A binder to this site on the ribosome-recycling factor of Candidatus Komeilibacteria faced a mixed surface: aromatic rings and a methionine, which offered nonpolar packing, lay among aspartates, serines and glutamines, which needed water or polar partners.

Target sequence: MIDIQRYTSKFNDSIAHLKHEISSLRTGRATPSLIESIPVEVYDSKMQLQQLATITSSDARTLVIQPWDKSTIHEIEKALSQSDLNASPVVDGALIRLPLPPLTEENRRALVKHLHASAEQCRVSLRQHREKVRGELDAAMDKKEISEDQKFKLYKQIDELVTQYTKTIKDISEQKESEIMSM

Starting minibinder, 73 residues: QNEMEEFFRKGGTIREARRRIRALLKELLRKSKGNPRARKIVKKLKKLFRKHDAPFFLSGLYAVLKKIEKKLQ

Folding the sequences together gives this model.
Amino acid sequence: MIDIQRYTSKFNDSIAHLKHEISSLRTGRATPSLIESIPVEVYDSKMQLQQLATITSSDARTLVIQPWDKSTIHEIEKALSQSDLNASPVVDGALIRLPLPPLTEENRRALVKHLHASAEQCRVSLRQHREKVRGELDAAMDKKEISEDQKFKLYKQIDELVTQYTKTIKDISEQKESEIMSM
Amino acid sequence: QNEMEEFFRKGGTIREARRRIRALLKELLRKSKGNPRARKIVKKLKKLFRKHDAPFFLSGLYAVLKKIEKKLQ
């Protein structure tokens, strides 16, 4: 029995791969996700920053870190200073402010090029999945497991799925590119 | 990775999370009697627990308490 839901799962896997590839691309916008997973040595343990503090954006280029426990401020500052963000945290009472440097034009172009390549790879993956499904439908009709009319309907359904997922790729790519180009 | 993070993802409530953390705090205060450094940390975390109940805080607190529990074995 041909299960359209199985093919949706493979399309979803392709989208998840795209989202994973672009999730680490640095934008010009200061978002908490940039620092949430930074390891901090506290309480004789290693913990993620987001487990120790509230992280917010004060403006497009500055993050504010408010620790739950003020005694951890120096350990958090140390972890931020040792990170790859090329940013200098500033302790302001019970808060830490983290201004982020702007992206250079060269950095922006490289990020956009990588983004477009990743999106194209995802589109190729969708088309490969479609062709595999079409081959299975052809075989099923040859074995008389489905009629020609049923095959045609399923072809149409698969084409509609590829169209929907191609739009999703476009939306993801355009949103990320806008984030990269924005200050 | 963190049992408490998964608990919240599955729709767990703050009330149930706090109950679990309260029980763990009580056990660690008992087990840390012979370890002044661990006992000081647990007492500080108990005070923080009374002041905050955001899911990220509770998840982090639980993770720290579980690491202390392992060290006290």
């Amino acid at each position: 029995m041909i299960d359209i839901q199985r093919y949706t799962s493979k399309f979803n896997d392709s989208i998840a791969h795209l989202k994973h590839e672009i999730s680490s691309l640095r934008t010009g916008r200061a978002t908490p996700s940039l620092i949430e997973s930074i390891p901090v040595e506290v309480y004789d343990s290693k913990m993620q920053l987001q487990q120790l503090a509230t992280i917010t954006s004060s403006d497009a280029r500055t993050l504010v870190i408010q620790p739950w426990d003020k005694s951890t401020i120096h350990e958090i500052e140390k972890a931020l200073s040792q990170s790859d963000l090329n940013a200098s945290p500033v302790v302001d009472g019970a808060l830490i402010r983290l201004p982020l440097p702007p992206l250079t034009e060269e950095n922006r172009r490289a990020l956009v090029k990588h983004l477009h390549a990743s999106a194209e790879q995802c589109r190729v993956s969708l088309r490969q999945h479609r062709e595999k499904v079409r081959g299975e439908l052809d075989a099923a009709m040859d074995k008389k497991e489905i009629s020609e009319d049923q095959k045609f309907k399923l072809y149409k359904q698969i084409d509609e799925l590829v169209t929907q997922y191609t739009k999703t790729i476009k939306d993801i790519s355009e949103q990320k590119e806008s984030e990269i180009m924005s200050m | 990775q963190n049992e408490m993070e998964e608990f919240f993802r599955k729709g767990g409530t703050i009330r149930e999370a706090r109950r679990r953390i309260r029980a763990l705090l009580k056990e660690l205060l008992r087990k840390s009697k012979g370890n002044p450094r661990a006992r000081k940390i647990v007492k500080k975390l108990k005070k923080l627990f009374r002041k905050h109940d955001a899911p990220f805080f509770l998840s982090g607190l639980y993770a720290v308490l579980k690491k202390i529990e392992k060290k006290l074995q």

All structures and shifts in binding were predicted by computation, and none was checked by experiment.

From binder helix 3, Ile41 and Leu45 lay against target Tyr43, Arg37 paired with target Asp44, and Lys44 and Leu48 met target Asp69. From helix 4, Phe57 touched target Trp68, and Val64 touched target Tyr43 and Met47. Each trial altered the template, meaning the best binder so far, and only improvements were carried forward.

Trial 1 changed arginine 37 to serine and leucine 45 to aspartate. The predicted hold was far looser, with no reliable pose. Losing the salt bridge to target Asp44 and placing a charge beside target Tyr43 could both have contributed.

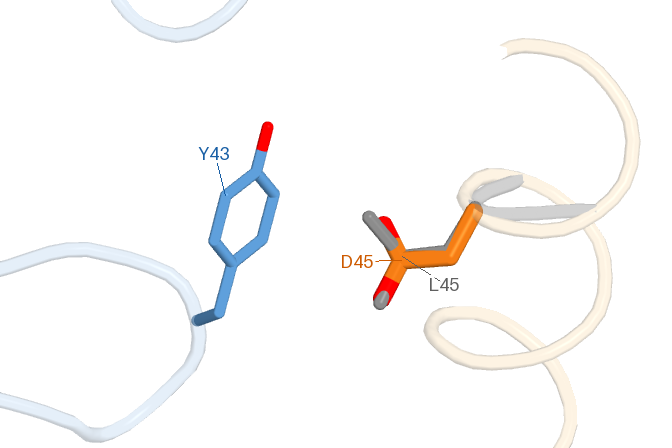
Leucine 45 to aspartate near target Tyr43, overlaid on the template's pose, with the old side chain gray, the new orange and the target blue. Here and below, any dashes link polar atoms that lie close in one sampled model; the text follows the consensus of the predictions, so the two can differ.

Trial 2 examined glutamate 5 to aspartate, arginine 37 to tyrosine, phenylalanine 56 to aspartate and valine 64 to threonine. The prediction was greatly reduced binding, without a dependable structure. Among other possible costs, threonine put a hydroxyl where valine had packed against target Tyr43 and Met47.

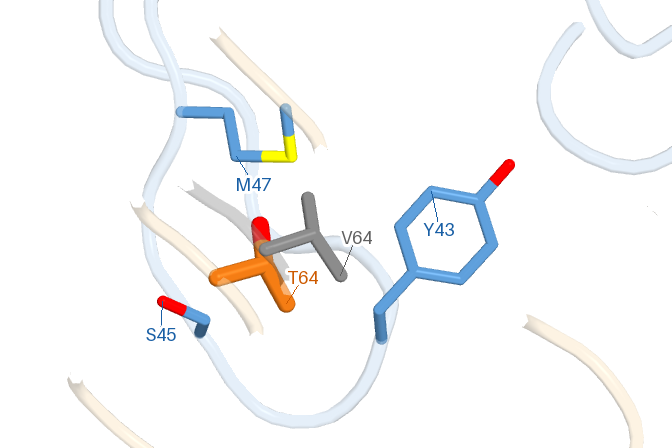
Valine 64 to threonine, with target Tyr43, Ser45 and Met47.

In trial 3, arginine 37 to asparagine, leucine 48 to tyrosine, phenylalanine 56 to serine and lysine 71 to tyrosine were together a large predicted loss. Placement was uncertain, but target Asp44 had presumably lost both polar partners, binder Arg37 at its side chain and Lys71 at its backbone.

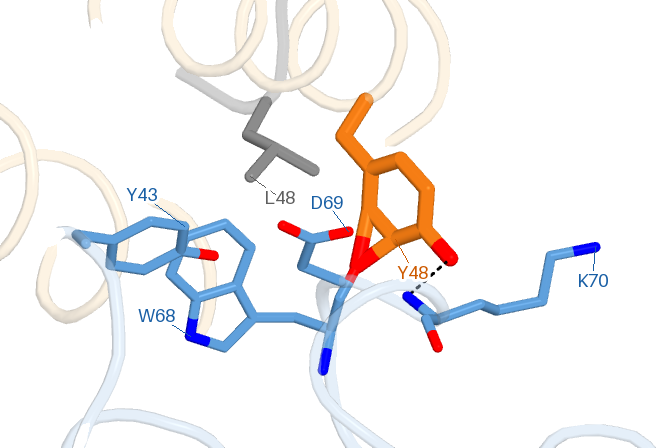
Leucine 48 to tyrosine, with target Tyr43, Trp68 and Asp69.

The trial 4 binder, bearing glutamate 5 to tyrosine and leucine 48 to alanine, was predicted to engage less tightly than the template. No clear pose emerged. Glutamate had hydrogen-bonded to target Gln51, and alanine was probably too short to replace leucine against target Asp69.

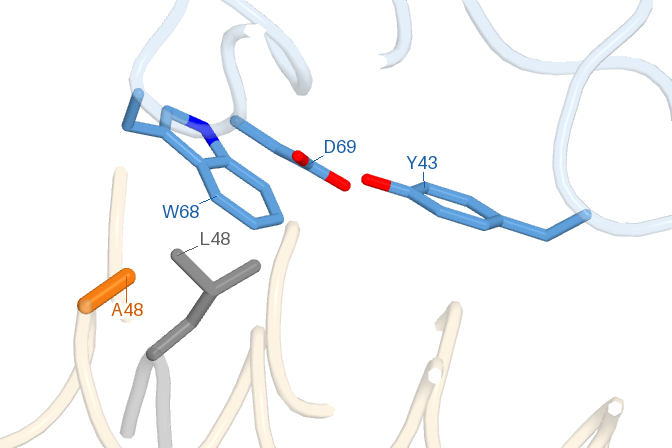
Leucine 48 to alanine, with target Tyr43, Trp68 and Asp69.

Trial 5, isoleucine 41 to asparagine with leucine 45 to tyrosine, looked like a long step backward in the prediction. Both hydrocarbon contacts with target Tyr43 became more polar, which may explain why the binder found no settled position.

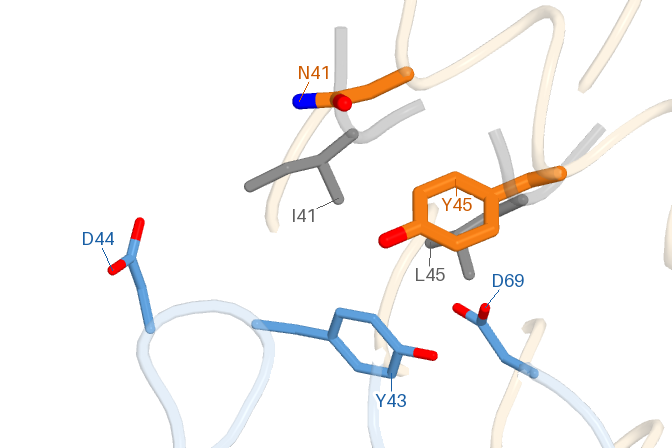
Isoleucine 41 to asparagine and leucine 45 to tyrosine, with target Tyr43 and Asp44.

Trial 6 changed isoleucine 41 to valine and leucine 45 to asparagine. The computed hold was much looser, and the pose unresolved. A shorter branch and an amide probably covered target Tyr43 poorly.

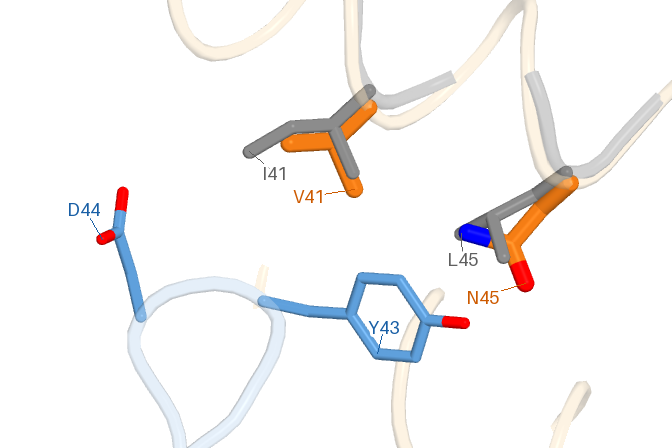
Isoleucine 41 to valine and leucine 45 to asparagine, overlaid on the template's pose near target Tyr43 and Asp44.

Trial 7 examined lysine 44 to histidine and valine 64 to tryptophan. Predicted binding fell sharply, leaving no trustworthy pose. Histidine, mostly neutral, was unlikely to preserve the salt bridge to target Asp69, and tryptophan may have crowded target Tyr43 and Met47.

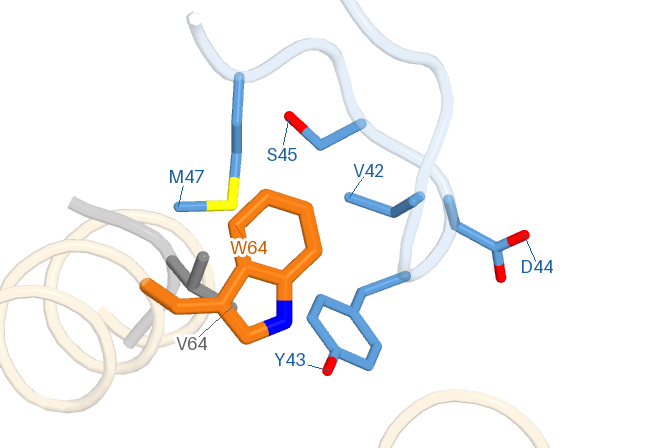
Valine 64 to tryptophan, with target Tyr43, Ser45 and Met47.

In trial 8, isoleucine 41 to valine, leucine 45 to valine, phenylalanine 57 to leucine and lysine 67 to proline amounted to a predicted loss. The geometry was uncertain. Smaller side chains may have loosened packing on target Tyr43, while proline, lacking an amide hydrogen, may have disturbed helix 4.

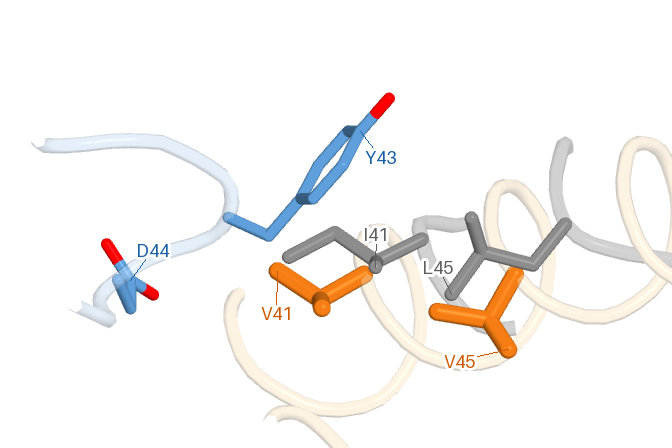
Isoleucine 41 and leucine 45 each to valine, with target Tyr43 and Asp44.

The trial 9 binder, bearing glutamate 5 to alanine and isoleucine 41 to aspartate, was expected to engage less tightly than the template. It could not be placed reliably. Alanine could not retain the hydrogen bond to target Gln51, and aspartate probably repelled target Asp44, against which isoleucine had rested.

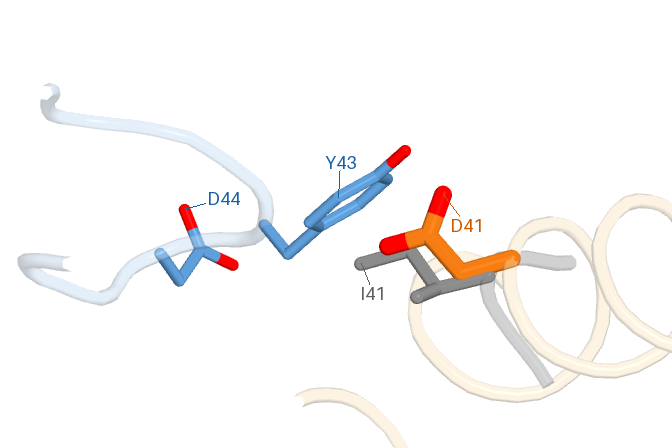
Isoleucine 41 to aspartate, with target Tyr43 and Asp44.

Trial 10 combined asparagine 2 to lysine, glutamate 5 to leucine, phenylalanine 57 to tyrosine and valine 64 to proline, and looked like a step backward when modelled. Binder Tyr57 reached target Gln51 and Trp68, but Leu5 lost the hydrogen bond to that glutamine, and Pro64 only grazed target Tyr43, Ser45 and Met47. The salt bridge to target Asp69 also disappeared, and new contacts elsewhere apparently did not compensate.

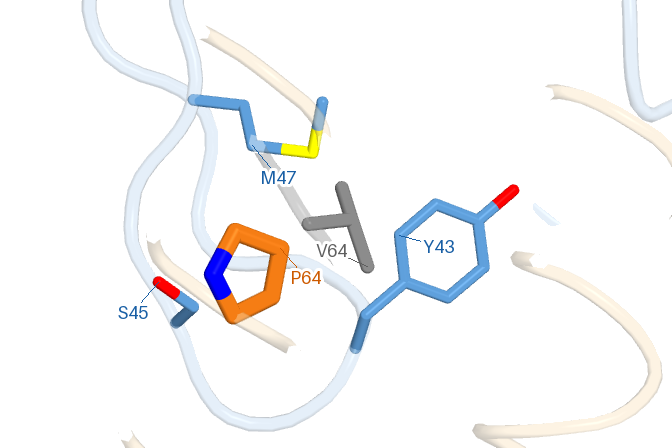
Valine 64 to proline, with target Tyr43, Ser45 and Met47.

Trial 11 changed phenylalanine 56 to arginine and valine 64 to isoleucine. The predicted hold was tighter, and this variant became the template. Whereas phenylalanine had only brushed target Gln50 and Gln51, arginine lay against target Trp68, an electron-rich ring suited to a cation. Binder Ile64 kept the packing on target Tyr43 and Met47. Either change may have offset the loss of the salt bridge from binder Lys44 to target Asp69.

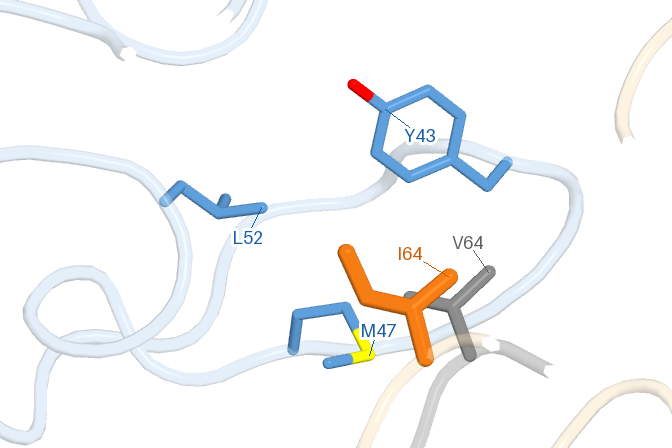
Valine 64 to isoleucine, with target Tyr43, Met47 and Leu52.

Trial 12 examined leucine 45 to phenylalanine, arginine 56 to proline, phenylalanine 57 to leucine and isoleucine 64 to valine. The prediction was greatly enhanced binding, and all four entered the template. Binder Phe45 now offered a ring to target Tyr43, Pro56 met target Gln50 instead of Trp68, and Leu57 kept contact with that tryptophan. The restored Val64 packed on target Ser45 and Met47.

Binder Lys44 regained its salt bridge and Glu5 bonded to target Gln51, although hydrogen bonds to target Ser71 and the target Lys46 backbone were lost. Aromatic packing plausibly helped, but no change could be credited alone.

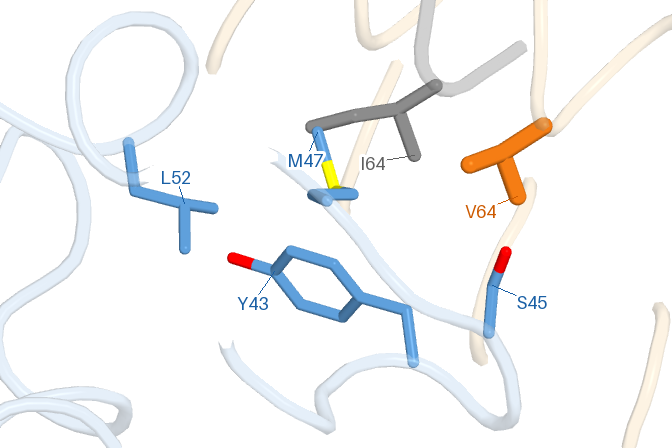
Isoleucine 64 to valine, with target Tyr43, Ser45 and Met47.

In trial 13, lysine 44 to arginine with phenylalanine 49 to leucine was predicted to be roughly binding-neutral and was not kept. Arginine preserved the salt bridge to target Asp69, and neither side chain at 49 steadily touched the target. The hydrogen bond from binder Glu5 vanished at little apparent cost.

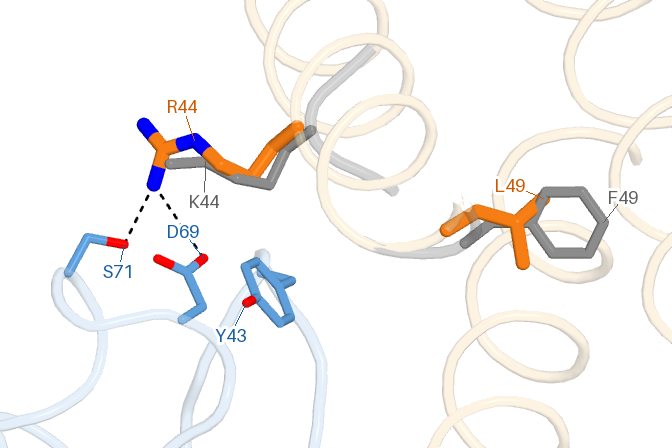
Lysine 44 to arginine and phenylalanine 49 to leucine, with target Tyr43, Asp69 and Ser71.

The trial 14 binder, bearing glutamate 5 to glutamine, arginine 37 to methionine, proline 56 to lysine and lysine 67 to proline, was predicted to engage far less tightly than the template. Its pose was indeterminate. Methionine could not form the salt bridge to target Asp44, and the new proline may have distorted helix 4.

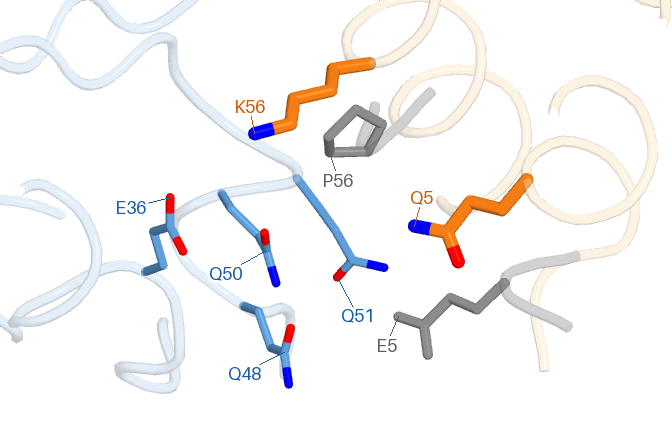
Proline 56 to lysine and glutamate 5 to glutamine, with target Gln50 and Gln51.

Trial 15 combined isoleucine 41 to methionine, phenylalanine 45 to tyrosine, leucine 48 to lysine and lysine 67 to leucine, and looked like a major predicted setback. No credible complex emerged. An added hydroxyl near target Tyr43, or a charge replacing leucine against target Trp68 and Asp69, may have spoiled the packing.

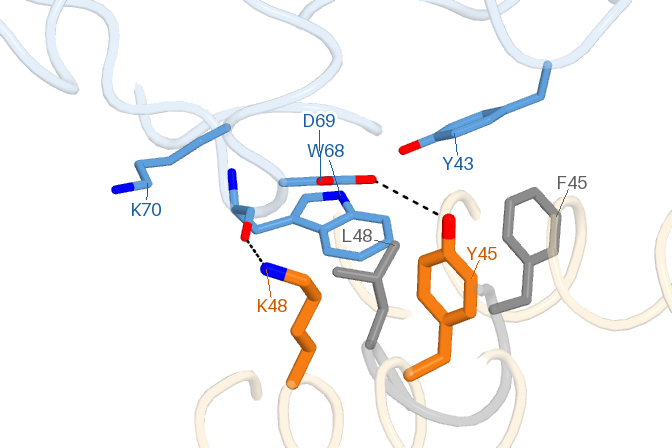
Leucine 48 to lysine and phenylalanine 45 to tyrosine, with target Tyr43, Trp68 and Asp69.

Trial 16 changed lysine 44 to arginine and lysine 46 to arginine. The computed hold was about the same, so the template stood. Binder Arg44 kept the salt bridge and added contacts with target Tyr43 and Ser71, while position 46 still had no steady partner. The contacts did not explain the lack of gain.

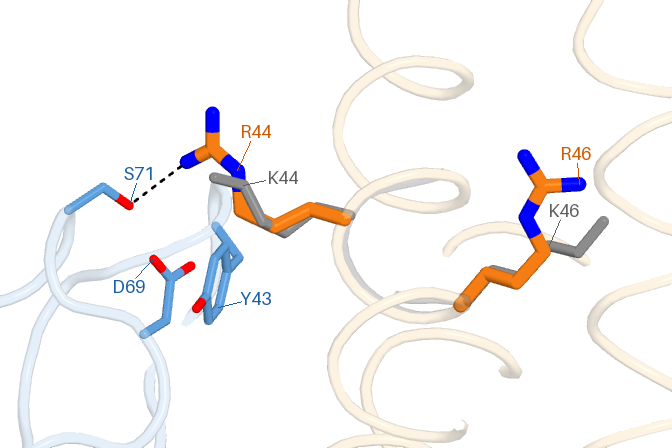
Lysines 44 and 46 each to arginine, with target Tyr43, Asp69 and Ser71.

Trial 17 examined phenylalanine 45 to glutamine and leucine 57 to valine. Predicted binding dropped steeply, with no secure placement. Packing on target Tyr43 and Trp68 probably suffered together, as one partner became polar and the other shorter.

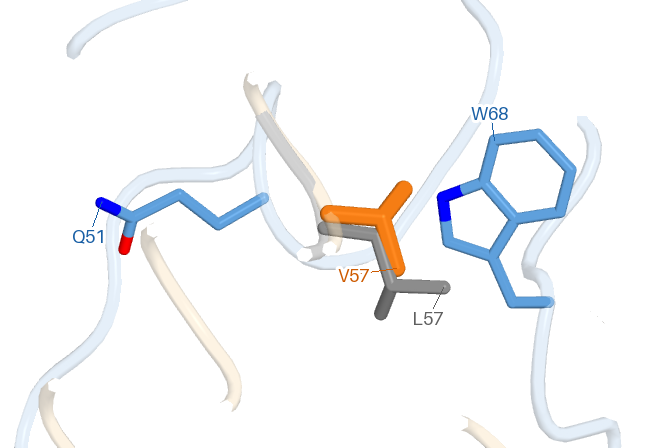
Leucine 57 to valine, overlaid on the template's pose near target Gln51 and Trp68.

In trial 18, lysine 44 to tryptophan with leucine 57 to tyrosine was a large predicted loss. The pose was unreliable. Tryptophan removed the charge that had paired with target Asp69, and tyrosine may have fitted less well than leucine beside target Trp68.

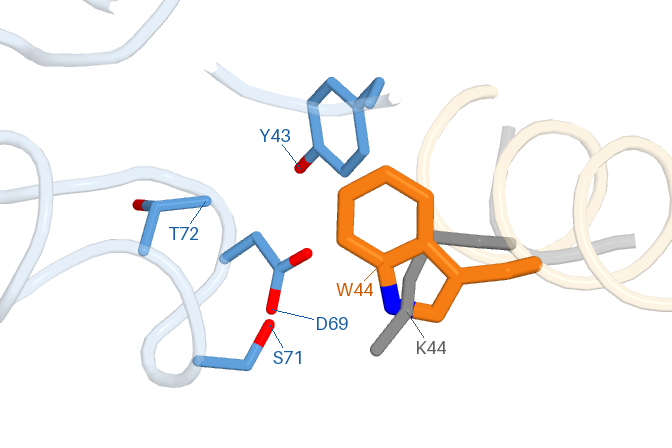
Lysine 44 to tryptophan, overlaid on the template's pose near target Tyr43, Asp69 and Ser71.

The best design came from trial 12 and was predicted to bind far better than the start. Its net changes were leucine 45 to phenylalanine, phenylalanine 56 to proline and phenylalanine 57 to leucine.

Final sequence: QNEMEEFFRKGGTIREARRRIRALLKELLRKSKGNPRARKIVKKFKKLFRKHDAPPLLSGLYAVLKKIEKKLQ

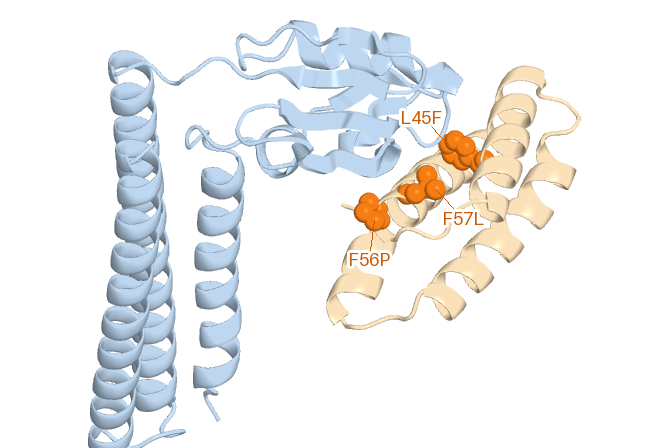
The final complex, with the target pale blue, the binder pale orange and side chains differing from the start as orange spheres.

The predictions favored nonpolar cover for the target's rings: binder Ile41 and Phe45 on target Tyr43, and binder Leu48 and Leu57, supported by His52 and Ala54, on target Trp68. They favored valine or isoleucine at binder position 64 beside target Met47, and accepted binder Pro56 against target Gln50. Positive side chains suited the target's aspartates, with binder Arg37 facing Asp44 and lysine or arginine at binder position 44 facing Asp69.

Because changes always came in groups, the features to avoid remained inferences: polar side chains at binder positions 41 and 45, loss of charge at 37 or 44, a bulky or polar residue at 64, and proline at 64 or 67, well inside helix 4.